# Mutations in a nanobody designed against a bacterial cupin

The target was a bacterial quercetin dioxygenase-like cupin family protein.

Target sequence: MTEKGNVFAFAETTPVEVLDEVVSRQILTFNDEIMLVRVIARAPGQMGVPHSHPHTQITSVESGVFELTIGGRTERLKAGDSFYVPSGVHHGAVCIEPGVLVDVFTPMREDFVKPA

Starting nanobody, numbered sequentially along the chain: QVQLQESGGGLVQTGGSLRLSCKASGRTFSILVMAWSRQAPGKQREFVASITADDGSTYYSGSVKGRFTVSRDNAKETVYLQMNDLKPEDSAVYYCAALVRRSGSSPSSPTFYWGRGTQVTVSS

This is the structural model for those sequences.
Amino acid sequence: MTEKGNVFAFAETTPVEVLDEVVSRQILTFNDEIMLVRVIARAPGQMGVPHSHPHTQITSVESGVFELTIGGRTERLKAGDSFYVPSGVHHGAVCIEPGVLVDVFTPMREDFVKPA
Amino acid sequence: QVQLQESGGGLVQTGGSLRLSCKASGRTFSILVMAWSRQAPGKQREFVASITADDGSTYYSGSVKGRFTVSRDNAKETVYLQMNDLKPEDSAVYYCAALVRRSGSSPSSPTFYWGRGTQVTVSS
């Protein structure tokens, strides 16, 4: 693995990728062991498709209000709250008030940066 | 099944005001959020404002913050959008939407229901 992010990442100059009507994404920085991503919910609604992945995920709520369903349990989270998704656990998110989630993945999400 | 009916659109001059209404009807569901979105010709639909059903918290897109106010009347099951200081770029079809978790359905995947829309035209 030869790809990695810069030592410093600035949100205002980091590219924003629009994923759908609700979600945009900024890949802030990473190496092969860990990746930091800002997920921007621009409107209330379902955030992508509920899924699982082998990466372990920890997420902090930077702003907004979200409902998180992880392993069948649903909780409402706001700025300052966090959640943890163990490897392989099915999860999904619903945006209640627009805002930002800050995701950390271990190992990095190669699917976010890998050429097709 | 949720039914949404918007009203209050029309033609207004720059700097003017309009108040949109959206009446929600139907049963056997839990509304999480009522929202307004808009779509100008040839553009994608964009979020405008929302109000949560439980505590009435409001949120506004940057383009309308300070000019638009969303509110609700629980007795009438109606949500309003007060639009002040209107600009030509506010011209669009405005849609009312409800984010709904239906009783007895998949509880982790709520669904949006959309109204038919009401036209707002702001002339210069």

All structures and binding effects below, however plausible, were computed rather than measured.

## Mutant 1

The mutation was P to M at position 110 in CDR3, where proline rested against target V94. Per the model, it probably impaired recognition severely, and it was discarded. No reliable binding geometry emerged; the rigid proline ring may have been needed to shape the loop.

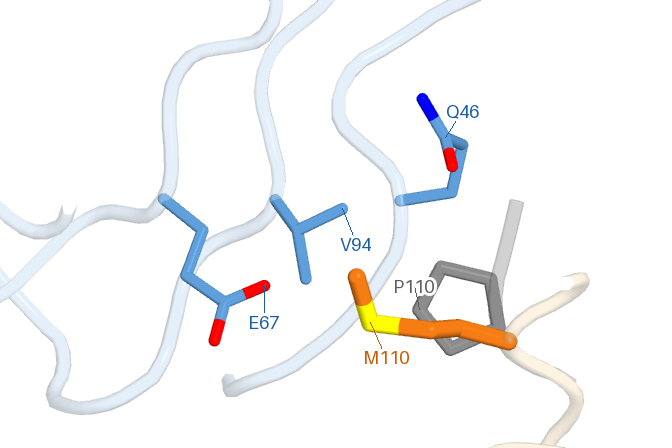
P to M at position 110 near target Q46, E67 and V94, with the old side chain gray, the new one orange and target residues blue. These views use one predicted model apiece and draw its polar contacts as dashes; the discussion ignores those that don't recur across predictions.

## Mutant 2

CDR2 received D to S at position 55, where aspartate had no consistent target partner. Predicted binding was stronger, and this mutant became the baseline. Binder S55 grazed target E97 and binder T52 settled against it, while binder F112 lost its packing with target P44. Removing a negative charge near the glutamate probably relieved repulsion.

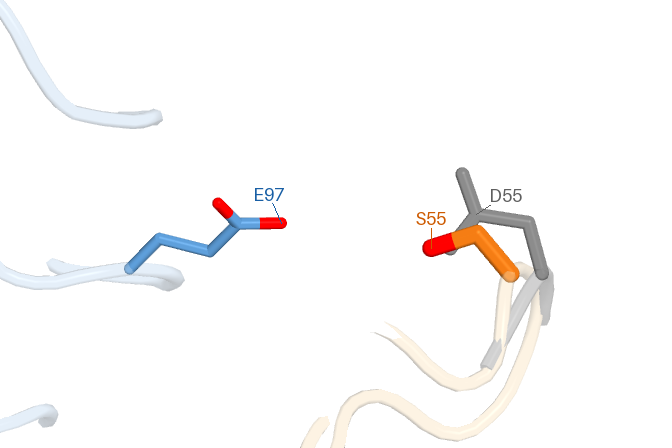
D to S at position 55, with target E97.

## Mutant 3

This mutant combined D to N at position 54, Y to D at position 59, L to Y at position 99 and S to L at position 109. In CDR2, D54 had formed a salt bridge with target R76, and Y59 had leaned on target P98. In CDR3, L99 had met target V94, and S109 had brushed target Q46 and P50.

The mutant was predicted to bind far less tightly and was dropped. It could not be placed reliably, and no single mutation could be blamed.

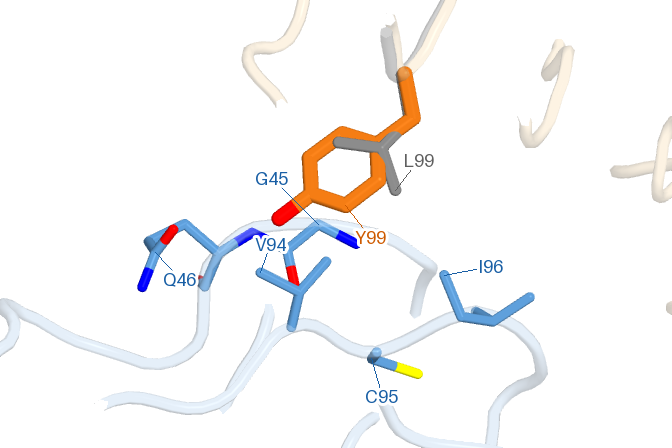
L to Y at position 99, with target G45, Q46, V94, C95 and I96.

## Mutant 4

T to I at position 52 and Y to V at position 59 replaced CDR2 residues lying against target E97 and P98, respectively. On this prediction, the pair would weaken binding, so neither was kept. Binder I52 contacted target V65, I96 and E97, and binder V59 met target E97 and P98. Although binder F47 and F112 also gained packing, this perhaps failed to offset losing the aromatic ring and the salt bridge from framework R45 to target E21.

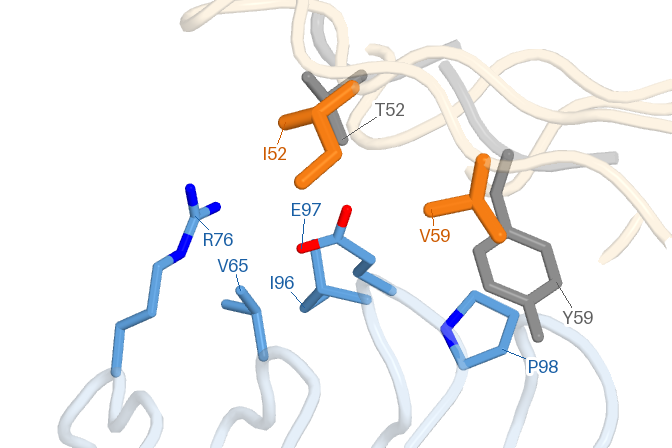
T to I at position 52 and Y to V at position 59, with target V65, R76, I96, E97 and P98.

## Mutant 5

P to S at position 107 altered a CDR3 residue that skimmed target G72 and T74. Our calculations indicated a roughly neutral effect on complex formation, and the baseline stood. The serine's backbone hydrogen-bonded to target T74, and binder F112 met target G45, without evident benefit.

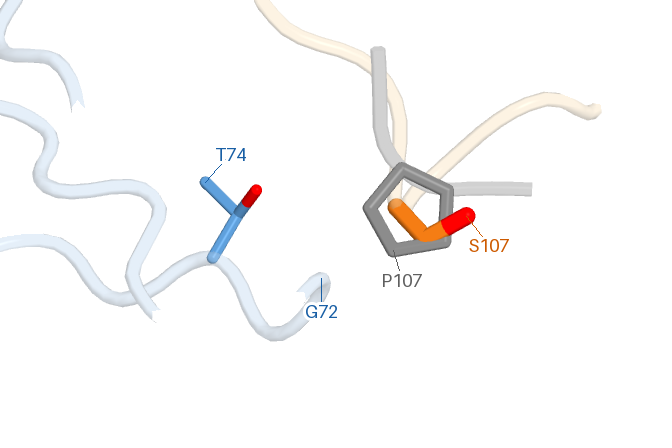
P to S at position 107, with target G72 and T74.

## Mutant 6

S to N at position 57 changed a CDR2 residue hydrogen-bonded to target E97. We read the prediction as a gain for binding and adopted the mutation. Asparagine kept the bond and also packed against that glutamate, which gained hydrogen bonds from binder T52 and S55. A fuller polar network may have helped in this background.

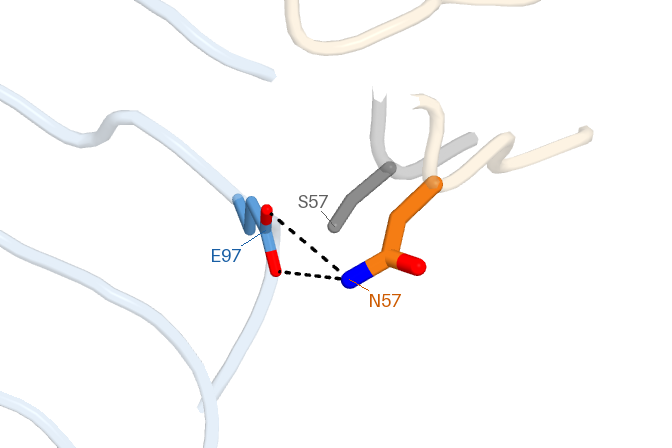
S to N at position 57, with target E97.

## Mutant 7

CDR3 received S to I at position 109, where serine lightly touched target T69. Per the model, recognition probably stayed much the same, and serine was retained. Isoleucine only grazed target V94, perhaps burying too little surface to matter, although binder F112 gained contact with target G45.

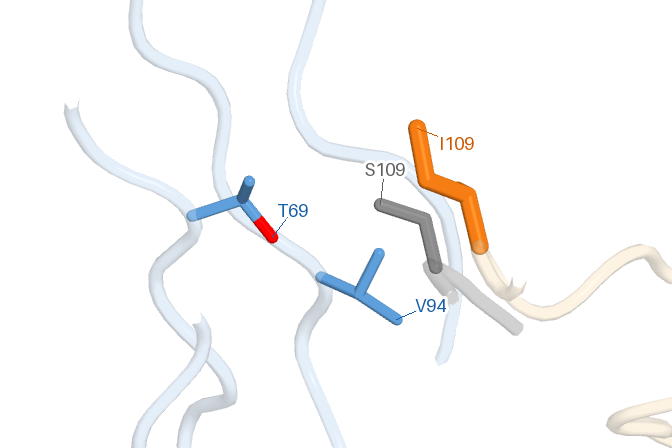
S to I at position 109, with target T69 and V94.

## Mutant 8

S to R at position 106 affected a CDR3 site without persistent target contact. Modelled binding was about as strong as in the baseline, which remained in place. Arginine found no partner either, suggesting that it faced solvent.

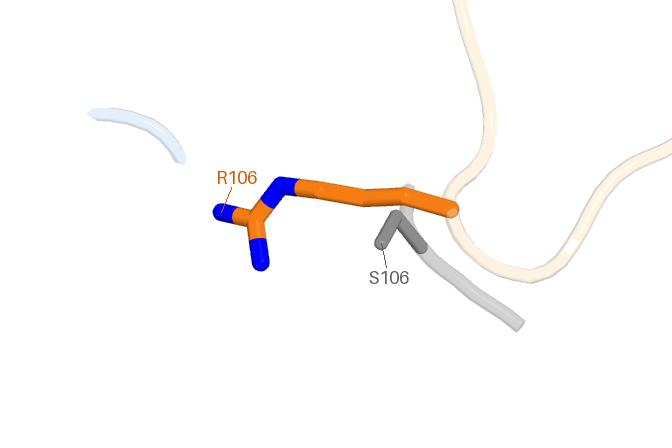
S to R at position 106, with no target residue close enough to show.

## Mutant 9

P to D at position 107 accompanied F to M at position 112, both in CDR3. The proline had no stable contact, and the phenylalanine brushed target P44. The mutant was predicted to bind more tightly and became the baseline. Binder D107 remained unengaged, while binder M112 skimmed target P44 and G45. These contacts did not explain the gain, and neither mutation was tested alone.

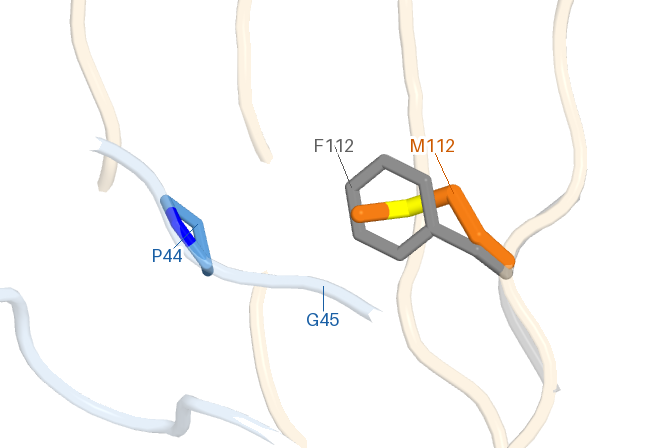
F to M at position 112, with target P44 and G45.

## Mutant 10

S to D at position 105 changed a CDR3 residue with no regular target partner. On this prediction, binding would be little different, and the mutation was left out. The new aspartate was likewise unengaged, although binder D107 now hydrogen-bonded to target T74.

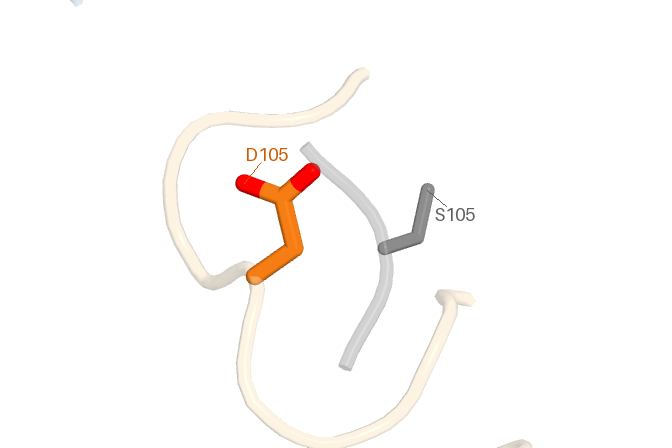
S to D at position 105, with no target residue near enough to draw.

## Mutant 11

V to A at position 100 was paired with T to E at position 111; neither original CDR3 residue consistently touched the target. Our calculations indicated that the pair strongly disfavored complex formation, and it was rejected. No dependable pose was found. Lost contacts could not explain this, but the loop's shape or charge balance may have been disturbed.

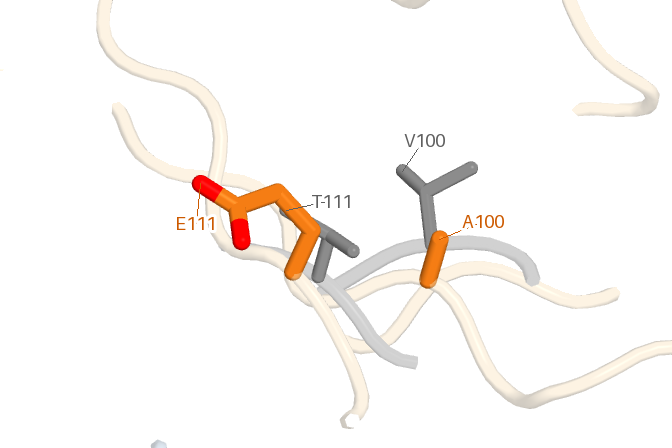
V to A at position 100 and T to E at position 111, with no target residue in drawing range.

## Mutant 12

S to Y at position 55 enlarged a CDR2 residue that grazed target E97. We read the prediction as essentially neutral for binding and kept serine. Tyrosine made no lasting contact, while the backbone of binder P110 hydrogen-bonded to target Q46. Tolerance of such different side chains suggested that the earlier gain here came from removing aspartate.

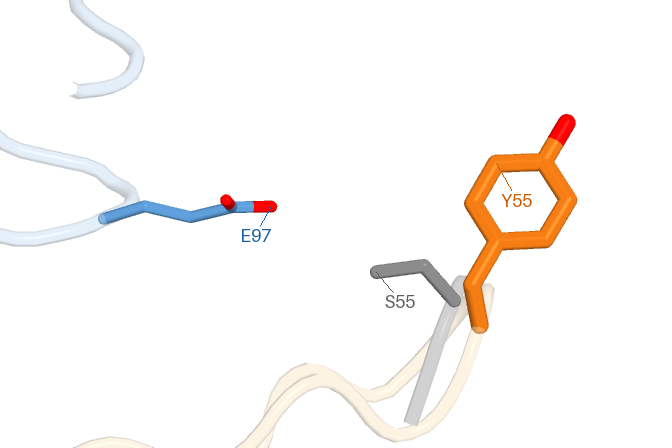
S to Y at position 55, with target E97.

## Mutant 13

S to G at position 109 removed a CDR3 side chain in marginal contact with target T69. Per the model, recognition was probably left intact, and the baseline was unchanged. Glycine had no steady partner, and binder P110 gained a backbone hydrogen bond to target Q46. The serine apparently contributed little.

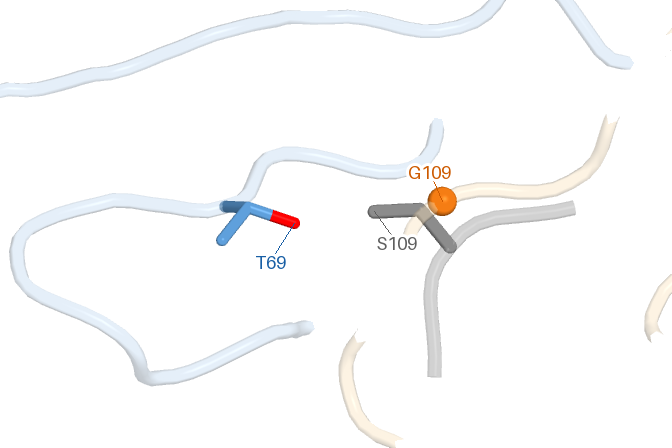
S to G at position 109, with target T69.

## Mutant 14

D to N at position 54 and L to A at position 99 altered the CDR2 salt-bridge partner of target R76 and the CDR3 residue lying on target V94. Computed binding was far weaker than in the baseline, and both were discarded. No trustworthy pose emerged. Loss of charge pairing, hydrophobic bulk or both was the likely cause.

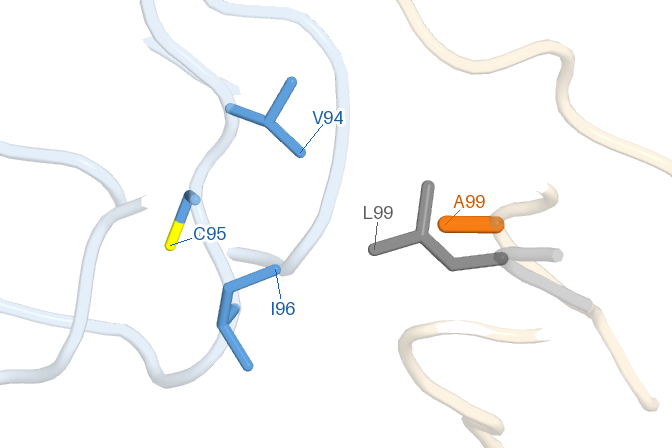
L to A at position 99, with target V94, C95 and I96.

## Mutant 15

N to S at position 57 came with S to I at position 109. The asparagine had hydrogen-bonded to target E97, and the serine had brushed target T69. The mutant was predicted to bind about as tightly and was not adopted. Binder S57 kept the hydrogen bond, binder I109 packed against target P50, and binder P110 bonded through its backbone to target Q46. Binder R101 also no longer sat near the like-charged target R76. These changes may have offset giving up asparagine.

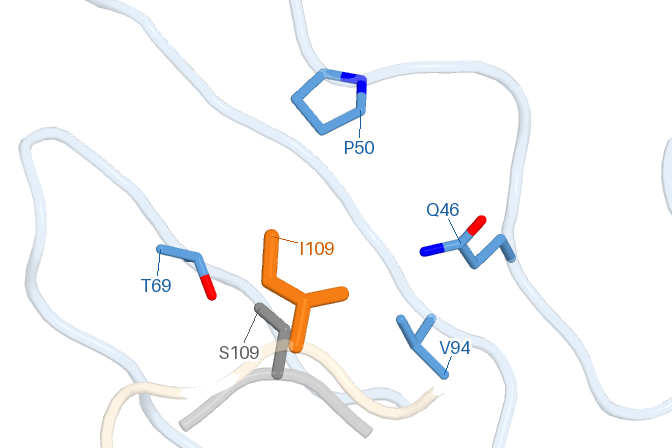
S to I at position 109, with target Q46, P50, T69 and V94.

## Mutant 16

D to M at position 54 and S to L at position 108 replaced a CDR2 residue salt-bridged to target R76 and a CDR3 residue hydrogen-bonded to target T74. On this prediction, binding would be weaker, so the baseline stood. Methionine found no stable partner, while leucine lay against target T74. Nonpolar packing seemingly could not replace the lost polar interactions.

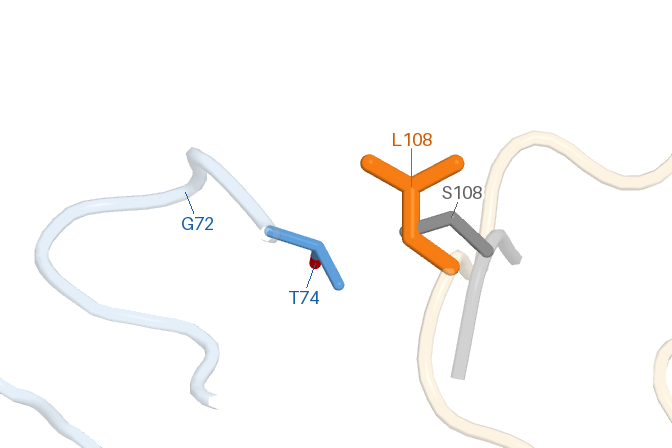
S to L at position 108, with target G72 and T74.

## Mutant 17

R to S at position 101 removed a CDR3 arginine that formed a salt bridge with target E67 but lay near target R76. Our calculations indicated that this greatly disfavored complex formation, and arginine was retained. Serine made no persistent contact, the nanobody shifted, and binder Y59 lost its hydrogen bond and packing with target E97. The salt bridge probably anchored the pose, outweighing any repulsion between the arginines.

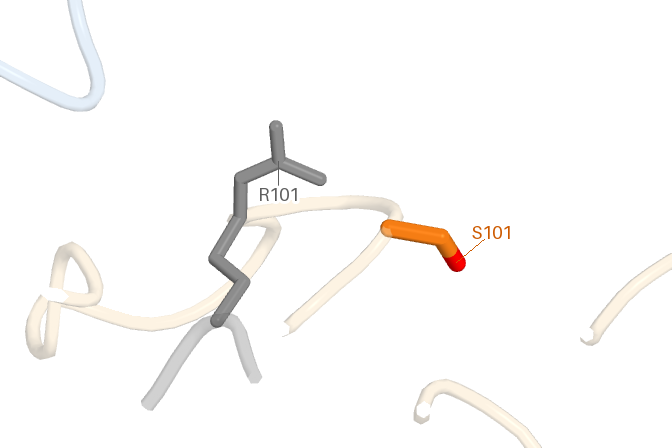
R to S at position 101, with no target residue close enough to show.

## Mutant 18

T to V at position 52 in CDR2 was combined with V to A at position 100, R to P at position 102 and S to I at position 109 in CDR3. Binder T52 had rested on target E97 and binder S109 had grazed target T69; the other two lacked steady contacts. We read the prediction as a gain for binding and kept all four.

Binder V52 packed against target I96 and E97, and binder I109 against target P50 and T69. Binder L32, L99 and D107 gained contacts with target I96, G45 and G72, respectively, and binder R101 no longer crowded target R76. Broader nonpolar contact plausibly helped, but no mutation could be credited individually, and I109 alone had been neutral earlier. The tolerance of binder A100 here pointed to E111 as the likelier problem in mutant 11.

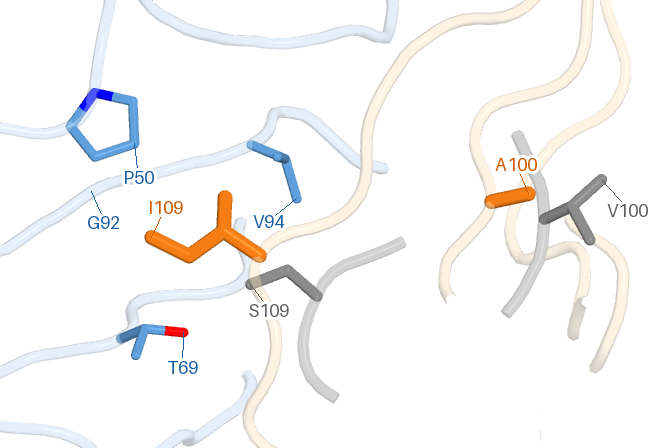
S to I at position 109 and V to A at position 100, with target P50, T69, G92 and V94.

## Final design and predicted preferences

Mutant 18 was the best design, with a confidently modelled interface and far better predicted binding than the starting nanobody. Its new residues were V52, S55, N57, A100, P102, D107, I109 and M112.

Final sequence: QVQLQESGGGLVQTGGSLRLSCKASGRTFSILVMAWSRQAPGKQREFVASIVADSGNTYYSGSVKGRFTVSRDNAKETVYLQMNDLKPEDSAVYYCAALARPSGSSDSIPTMYWGRGTQVTVSS

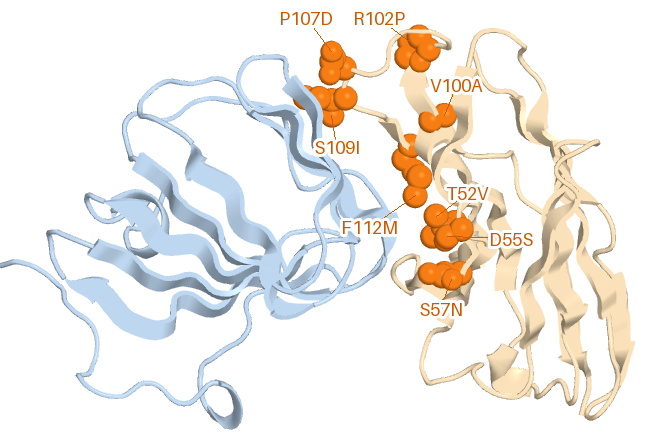
The final complex, with the target pale blue, the binder pale orange and side chains that differ from the start as orange spheres.

The predictions favored complementary charges around a nonpolar patch. Binder R101 paired with target E67, the best-supported anchor, and binder D54 with target R76, although D54 was only mutated in combinations. Framework R45, never mutated, paired with target E21. Around target E97, uncharged hydrogen-bond donors such as binder N57 and Y59 were favored, while binder D107 hydrogen-bonded to target T74.

The target's P44, V94 and I96 suited nonpolar side chains, supplied by binder L32, V33, F47, V52, L99 and P110, with binder I109 reaching target P50. Binder positions 105 and 106 tolerated charge without benefit. The predictions argued against an acid at binder position 55 and against replacing R101 or P110. Less certainly, they disfavored neutralizing binder D54, removing the ring of Y59, resizing L99 or placing glutamate at position 111.